The starting design was an 85-residue helical minibinder modelled against the bacterial ribonuclease VapC. Its second helix lay across a largely helical face of the target, flanked by its first and third helices.

Target sequence: MNAILVDAGPLVALLHRDDQHHRECVDALAGLHDSLVTVWPVVTEAMYLLNFSWRAQDALWELVLEETVRLLPLETEDYPRMQELMRKYRTLPMDLADAALVCVAERERIKRIFTLDRRDFSIYRPSKLGRFAIIP

Starting binder sequence: MYEARRRRYREFVRKIRKNPDTTLAIEIFLLRLVQLVDLGAPEADVREQIERIVALVRRHSDDEEYIADIIAYAAELLAEWRREQ

The two are predicted to dock like this:
Amino acid sequence: MNAILVDAGPLVALLHRDDQHHRECVDALAGLHDSLVTVWPVVTEAMYLLNFSWRAQDALWELVLEETVRLLPLETEDYPRMQELMRKYRTLPMDLADAALVCVAERERIKRIFTLDRRDFSIYRPSKLGRFAIIP
Amino acid sequence: MYEARRRRYREFVRKIRKNPDTTLAIEIFLLRLVQLVDLGAPEADVREQIERIVALVRRHSDDEEYIADIIAYAAELLAEWRREQ
Repeated sequence: MNAILVDAGPLVALLHRDDQHHRECVDALAGLHDSLVTVWPVVTEAMYLLNFSWRAQDALWELVLEETVRLLPLETEDYPRMQELMRKYRTLPMDLADAALVCVAERERIKRIFTLDRRDFSIYRPSKLGRFAIIP
Repeated sequence: MYEARRRRYREFVRKIRKNPDTTLAIEIFLLRLVQLVDLGAPEADVREQIERIVALVRRHSDDEEYIADIIAYAAELLAEWRREQ
């Protein structure tokens, strides 16, 4: 089964019923048949944005622990590339979570991303992959 | 085909939301089971997702009728999967 990267925006939207994008993200998820993957910086960001509800944070833990969302490792070898990406996209600016997502997209050759930030992800050009295929 | 199963999912989720033990994680785990059935995924994957759902629900609830309703729905989805093979 193919993998799809997921950003913090959809994780927050899925786990917060009153989020303005909740329905949109549930509908998008319902149409996906692929494994969702992400990185710890994304989970950290989502946990911060969900800090209004320990029940929402706990639900995110359930998604991670049961591998509904799988974590891809960030290794020491990835850090120089992440720094390079943040330098390249400094005027956007690119945050750490985006740098980690682009880095693992390159490393794992994953083109598809589930994000609410279509603007930024339309700009990124992962090395040797071309453009992201953005969902929704 | 997908539309009928997806409609039944929405109806079931609306029903169980009346129980305060229902979390969005439970709803998402159930959606994943629906997706595996839609895909005709290997039986092992369908059964594993059911086990994950049961474990999750039992961590969040002691309400045996609620747990039984979720198990019955999951069993119905497995039966649908089997008929479609």

On the binder's helix 2, Ile28, Phe29 and Leu31 met a nonpolar patch that included target Leu29 and Leu63. Helix 1 ran past target Arg17, Arg23 and Ala30, while helix 3 faced the acidic target residues Glu62 and Glu66. All structures here came from computer models, and every effect on binding was predicted from them rather than measured. Residues belong to the binder unless assigned to the target.

Step 1 made two mutations in helix 2: Ile28→Ser, at a residue resting on target Leu63, and Leu39→Phe, at one resting on target His33. The variant was predicted to bind worse than the starting design. It could not be placed reliably on the target, so its contacts were unknown, though a small polar serine may suit the leucine patch poorly.

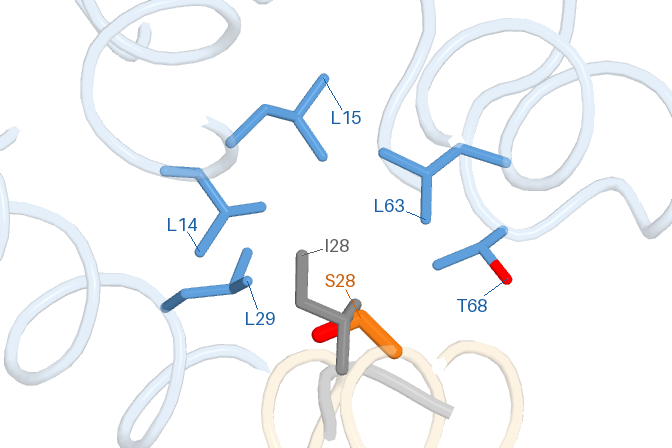
Ile28→Ser near target Leu14, Leu29 and Leu63, with the old side chain in gray, the new one in orange and target residues in blue. Only one of the repeated predictions is pictured each time, with dashes for its possible hydrogen bonds; only those that persist from model to model count as bonds in the text.

Step 2 paired Asp21→Glu, in a loop grazing target Arg55, with Ile28→Leu, over target Leu63. This pair underperformed in silico and gave no dependable binding arrangement. Both mutations preserved chemical character, suggesting that side-chain length or shape mattered at one site or both.

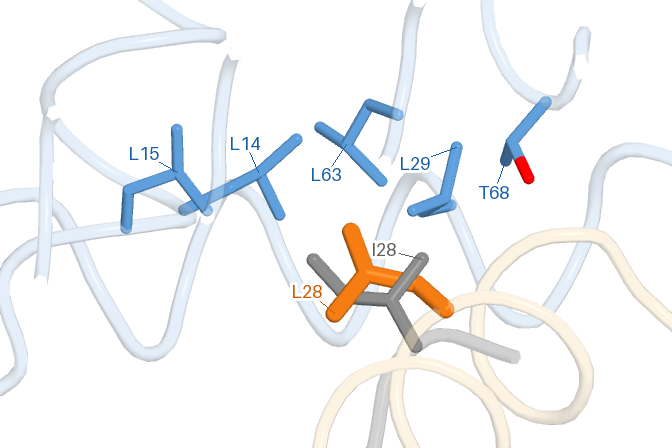
Ile28→Leu among target Leu14, Leu15, Leu29 and Leu63.

In step 3, Arg17→Asp reversed a helix 1 charge lying near target Arg17 and Arg23, and Leu24→Val shortened a helix 2 residue touching target Leu15, His16, Arg17 and His22. The result was a predicted loss. Removing repulsion between like charges might have been expected to help, but the modelled complex was too uncertain to explain the outcome.

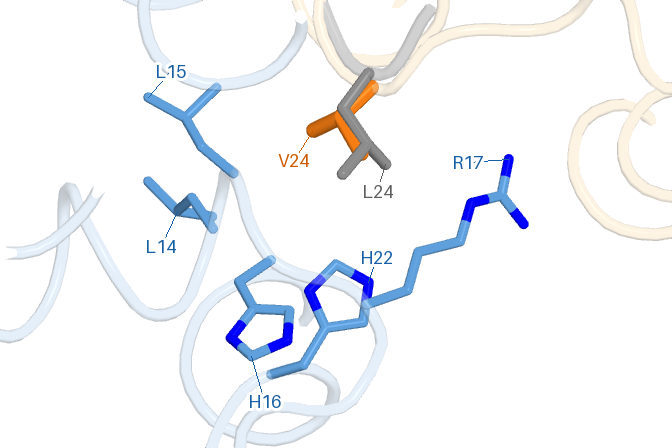
Leu24→Val beside target Leu15, His16, Arg17 and His22.

Step 4 combined Gln35→Ile with Arg52→Tyr. Gln35, on helix 2, had hydrogen-bonded to the backbone of target Leu29, Ala30 and Leu32, and Arg52, on helix 3, had leaned on target Glu66. The combination was predicted to be deleterious, and no trustworthy placement emerged. Isoleucine cannot make side-chain hydrogen bonds and tyrosine lacks a positive charge, so either could have contributed.

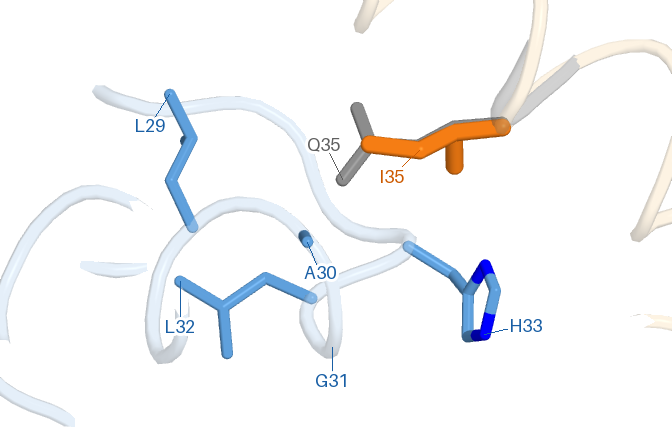
Gln35→Ile, overlaid on the earlier design's pose, with target Leu29, Ala30 and Leu32.

Step 5 introduced Leu24→Ile, beside target Leu15, His16, Arg17 and His22, and Phe29→His, where the phenyl ring had covered target Glu62, Leu63 and Glu66. Predicted binding worsened, leaving the starting design in place. The variant's position was unresolved; a more polar ring at 29 or a branched residue at 24 may have fitted poorly.

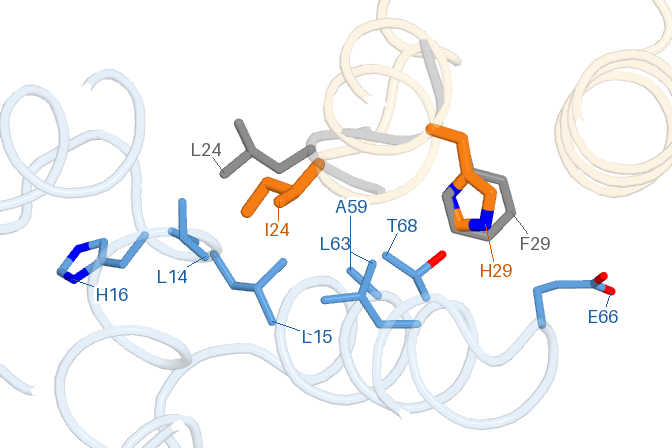
Leu24→Ile and Phe29→His, overlaid on the earlier design's pose, with target Leu15, His16, Leu63 and Glu66.

Step 6 changed that same leucine alone, Leu24→Ala. The variant outperformed the starting design in silico and became the best design so far. Ala24 kept only the contact with target Leu15, while binder Arg17 gained a hydrogen bond to target His22 and no longer lay close to target Arg23. The small side chain probably relieved crowding, which valine and isoleucine may have been too bulky to do.

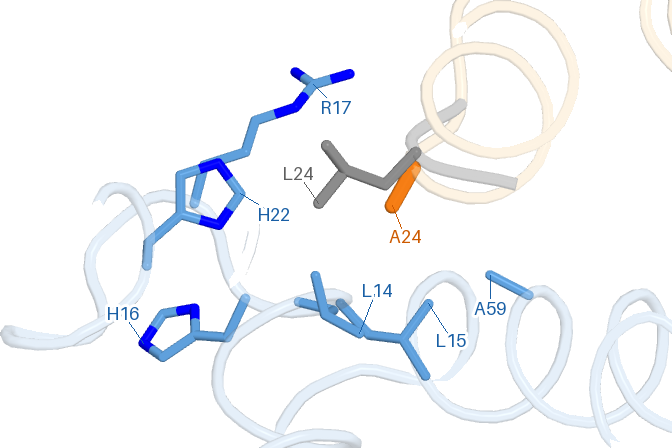
Leu24→Ala with target Leu15, His16, Arg17 and His22.

Step 7 tested Thr23→Asn, at a loop residue skimming target Arg17 and Arg55, with Ala25→Pro, at a helix 2 residue seated on target Ala59 and Glu62. A large predicted loss followed, with no credible docking arrangement. Proline's rigid ring may have distorted this close approach, although the loop mutation could also have been responsible.

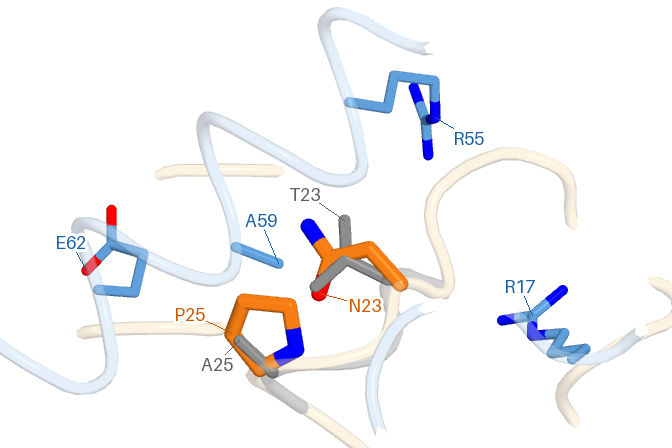
Ala25→Pro and Thr23→Asn, overlaid on the earlier design's pose, with target Arg17, Arg55, Ala59 and Glu62.

Step 8 made Arg6→Leu in helix 1 and Leu56→His in helix 3. Arg6 had touched target Ala30 and hydrogen-bonded to its backbone; Leu56 had lain against target Glu62. The pair was predicted to be beneficial and was kept. Both new residues retained the packing, while Tyr2 gained a hydrogen bond to the backbone of target Ala30 and Arg10 a salt bridge with target Asp27. Better seating of helix 1, or a more polar neighbour for the glutamate, could explain the gain.

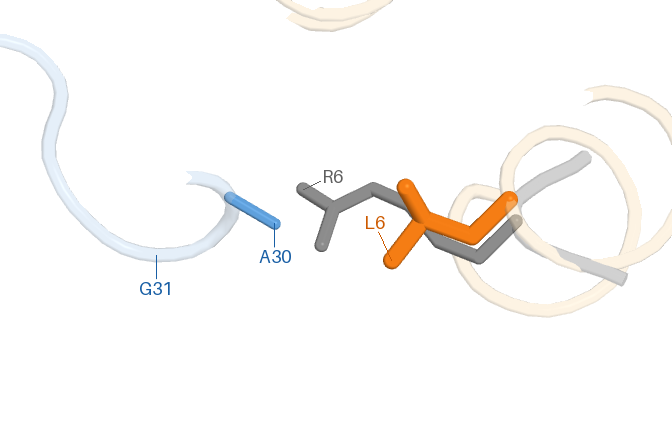
Arg6→Leu next to target Ala30 and Gly31.

In step 9, Val34→Ala in helix 2 and Ala55→Arg in helix 3 replaced residues with no persistent target contact. The variant was predicted to bind better, and both mutations were carried forward. Ala34 stayed off the target, whereas binder Arg55 formed a salt bridge with target Glu66. That charge pairing is a plausible cause, though it was not tested alone.

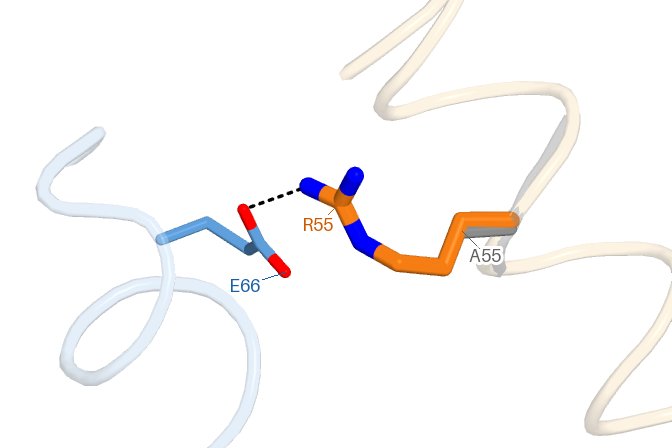
Ala55→Arg with target Glu66.

Step 10 joined Tyr9→Trp, at a helix 1 residue just reaching target Val26, to Glu84→Arg, off the interface in helix 4. Together they were predicted to be neutral and were not adopted. Trp9 settled against target Val26 and Arg52 hydrogen-bonded to the backbone of target Glu66, but these added contacts brought no net advantage.

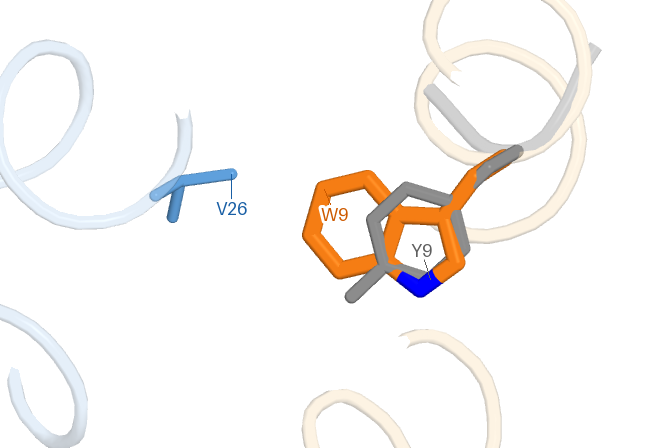
Tyr9→Trp beside target Val26.

Step 11 tried Asp62→Thr, in a binder loop that made no lasting contact with the target. Predicted binding was essentially unchanged, and the mutation was dropped. Threonine likewise stayed clear of the target, which probably explains the lack of effect.

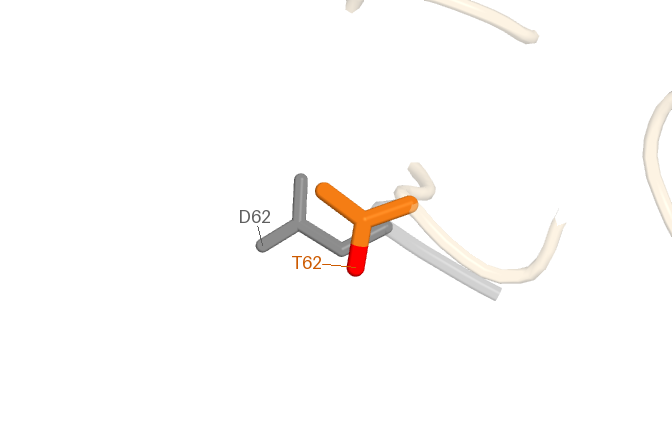
Asp62→Thr, with no target residue near enough to be drawn.

Step 12 returned to Tyr9→Trp, at the edge of target Val26, now with Tyr2→Ser near the N terminus, where Tyr2 no longer held a steady contact. This variant outperformed the best design so far in silico and replaced it. The Trp9 packing and Arg52 hydrogen bond reappeared, Ser2 made no stable contact, and Leu31 lost touch with target Ala30. Since step 10 had gained the same contacts, they do not account for the difference; the accompanying mutation at 2 or 84 may have tipped the balance.

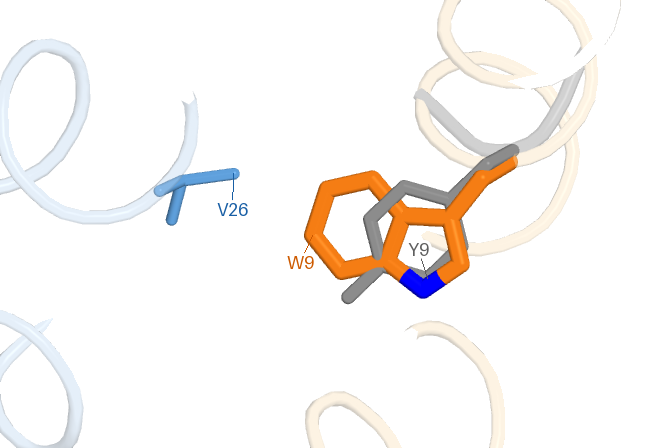
Tyr9→Trp and target Val26.

Step 13 made Ile28→Val and Gln35→Lys. Ile28 by now reached target Leu14, Leu29 and Leu63, and Gln35 still bonded to the backbone of target Leu29, Ala30 and Leu32. The variant was predicted to bind worse. Val28 reached only target Leu63, and Lys35, though lying against target Leu29 and Ala30, lost the hydrogen bond to the latter. Thinner nonpolar packing and poorer backbone bonding were both possible causes.

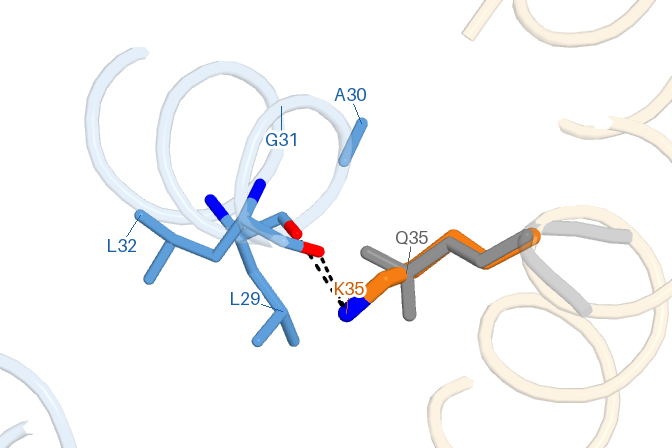
Gln35→Lys with target Leu29, Ala30, Gly31 and Leu32.

Step 14 combined Ala24→Gly, over target Leu15, with His60→Lys, at a helix 3 residue brushing target Asp58 and Glu62. The variant performed about equally in silico and was set aside. Lys60 formed salt bridges with both acids, and Asp21 and Thr23 engaged target Arg55. However, Gly24 scarcely reached target Leu15, Ile28 left target Leu29, and His56 lost a hydrogen bond it had acquired to target Glu62. Gains and losses may have cancelled.

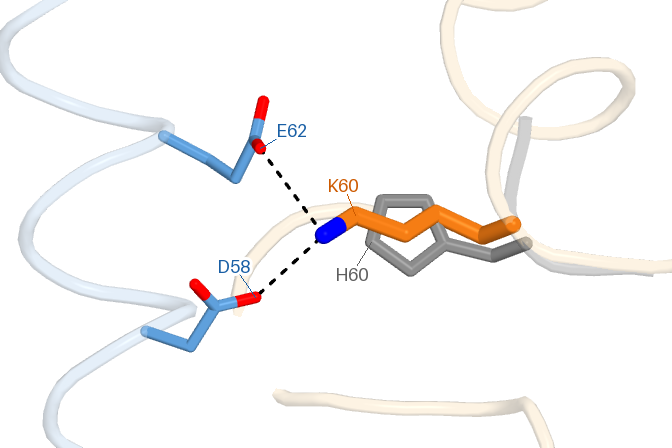
His60→Lys with target Asp58 and Glu62.

Step 15 introduced Arg17→Glu and Arg32→Ser. Binder Arg17 had lain against target Arg17 despite their like charges and had hydrogen-bonded to target His22; Arg32, on helix 2, had only grazed target Leu32 and His33. The pair was predicted to be strongly deleterious. Glu17 made a salt bridge with target Arg17 but no bond to target His22, Ser32 hardly reached target Thr68, and His56 lost its bond to target Glu62. The lost bonds, or reduced positive charge near a partly acidic surface, may have outweighed the new bridge.

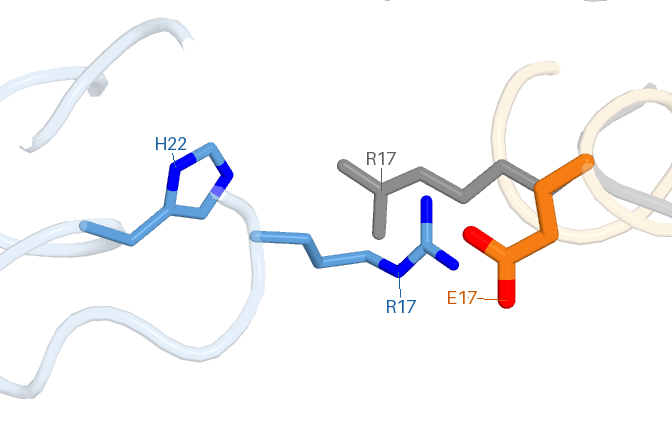
Binder Arg17→Glu with target Arg17 and His22.

In step 16, Leu39→Ser shortened the residue resting on target His33, and His60→Arg lengthened the one loosely touching target Asp58 and Glu62. There was no clear predicted gain or loss, and neither was kept. Arg60 formed a salt bridge with target Glu62, but Ser39 nearly lost target His33. Contacts of Ile28 with target Leu29 and Phe29 with target Leu63 also disappeared, as did the His56 hydrogen bond, perhaps offsetting the bridge.

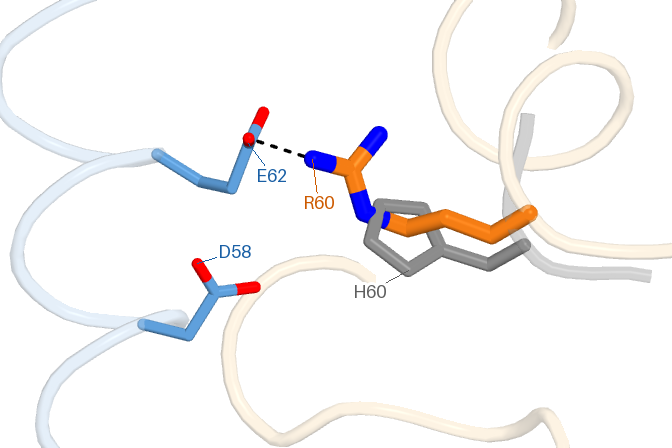
His60→Arg beside target Asp58 and Glu62.

Step 17 placed two aspartates in helix 2: Glu27→Asp, at the salt bridge with target Arg17, and Leu39→Asp, against target His33. The variant underperformed in silico. Asp39 kept its contact and added a hydrogen bond to the histidine, but Asp27 had no steady partner. The shorter acid probably could not span the gap to the arginine.

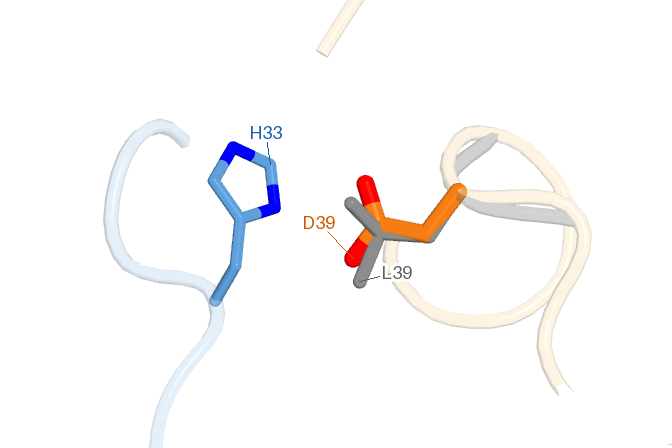
Leu39→Asp with target His33.

Step 18 altered two neighbours of target Arg17 through Arg17→Gln, at the residue also bonded to target His22, and Glu27→Tyr, at the salt bridge. This variant was predicted to bind far worse. Gln17 hydrogen-bonded to target Arg17, Tyr27 lay against it, and Leu31 regained target Ala30. These uncharged contacts apparently could not replace the salt bridge and the histidine bond.

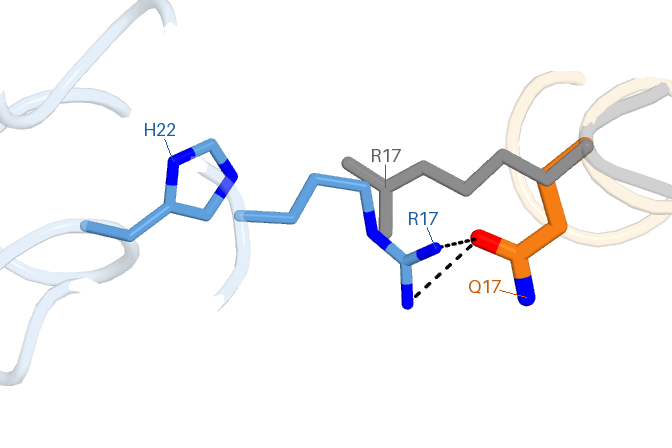
Binder Arg17→Gln with target Arg17 and His22.

Step 19 made Glu27→Lys, reversing the charge paired with target Arg17, and Gln35→Ile, removing the amide bonded to the backbone of target Leu29, Ala30 and Leu32. The predicted loss was large. The binder sat differently, with Lys27 forming a salt bridge to target Glu66 and touching target Thr68, and Ile35 skimming target Arg55 and Ala59. The original polar contacts may have helped fix the position of helix 2.

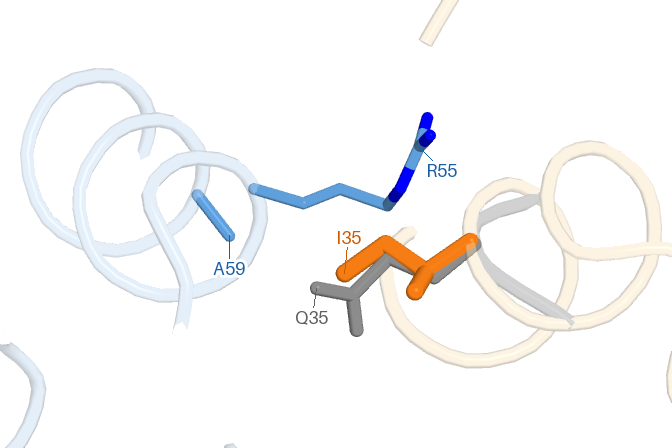
Gln35→Ile, with the old binder overlaid on the new pose, near target Arg55 and Ala59.

The best design overall came from step 12 and carried Tyr2→Ser, Arg6→Leu, Tyr9→Trp, Leu24→Ala, Val34→Ala, Ala55→Arg and Leu56→His. It was predicted to bind far better than the starting design, and its interface was modelled with confidence.

Final binder sequence: MSEARLRRWREFVRKIRKNPDTTAAIEIFLLRLAQLVDLGAPEADVREQIERIVRHVRRHSDDEEYIADIIAYAAELLAEWRREQ

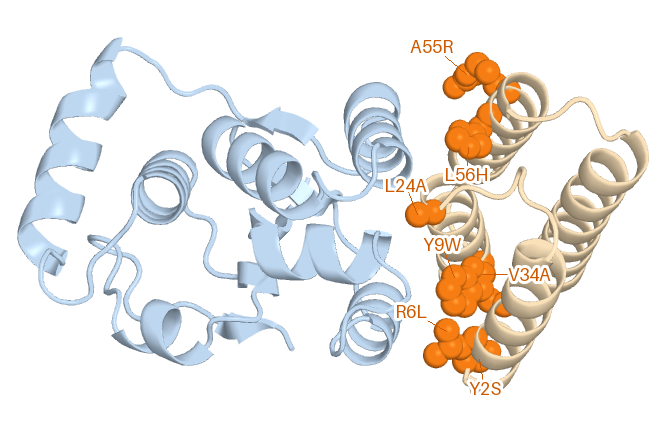
The whole final complex, with the target in pale blue, the binder in pale orange and side chains that differ from the start as orange spheres.

Against this target, the predictions favored a closely fitted nonpolar centre on helix 2: small alanines at 24 and 25, with Ile28, Phe29 and Leu31 covering the target's leucines. Alanine at 24 was the only improvement isolated by a single mutation. On either side of this centre, they favored an acid long enough to reach target Arg17, as Glu27 was, and a glutamine at 35 to hydrogen-bond to the target backbone.

On the flanks, the favored design presented Arg52, Arg55, His56 and Arg59 to the target's Glu62 and Glu66, although a further positive charge at 60 gave no net predicted gain in the pairs tried. Helix 1 supplied nonpolar Leu6 and Trp9 for target Ala30 and Val26, Arg10 for target Asp27, and Arg17 for target His22. With the caution that these mutations were tested in pairs, the predictions argued against replacing Glu27, Ile28 or Gln35, putting proline at 25 or histidine at 29, or removing binder Arg17 merely because it sat beside another arginine.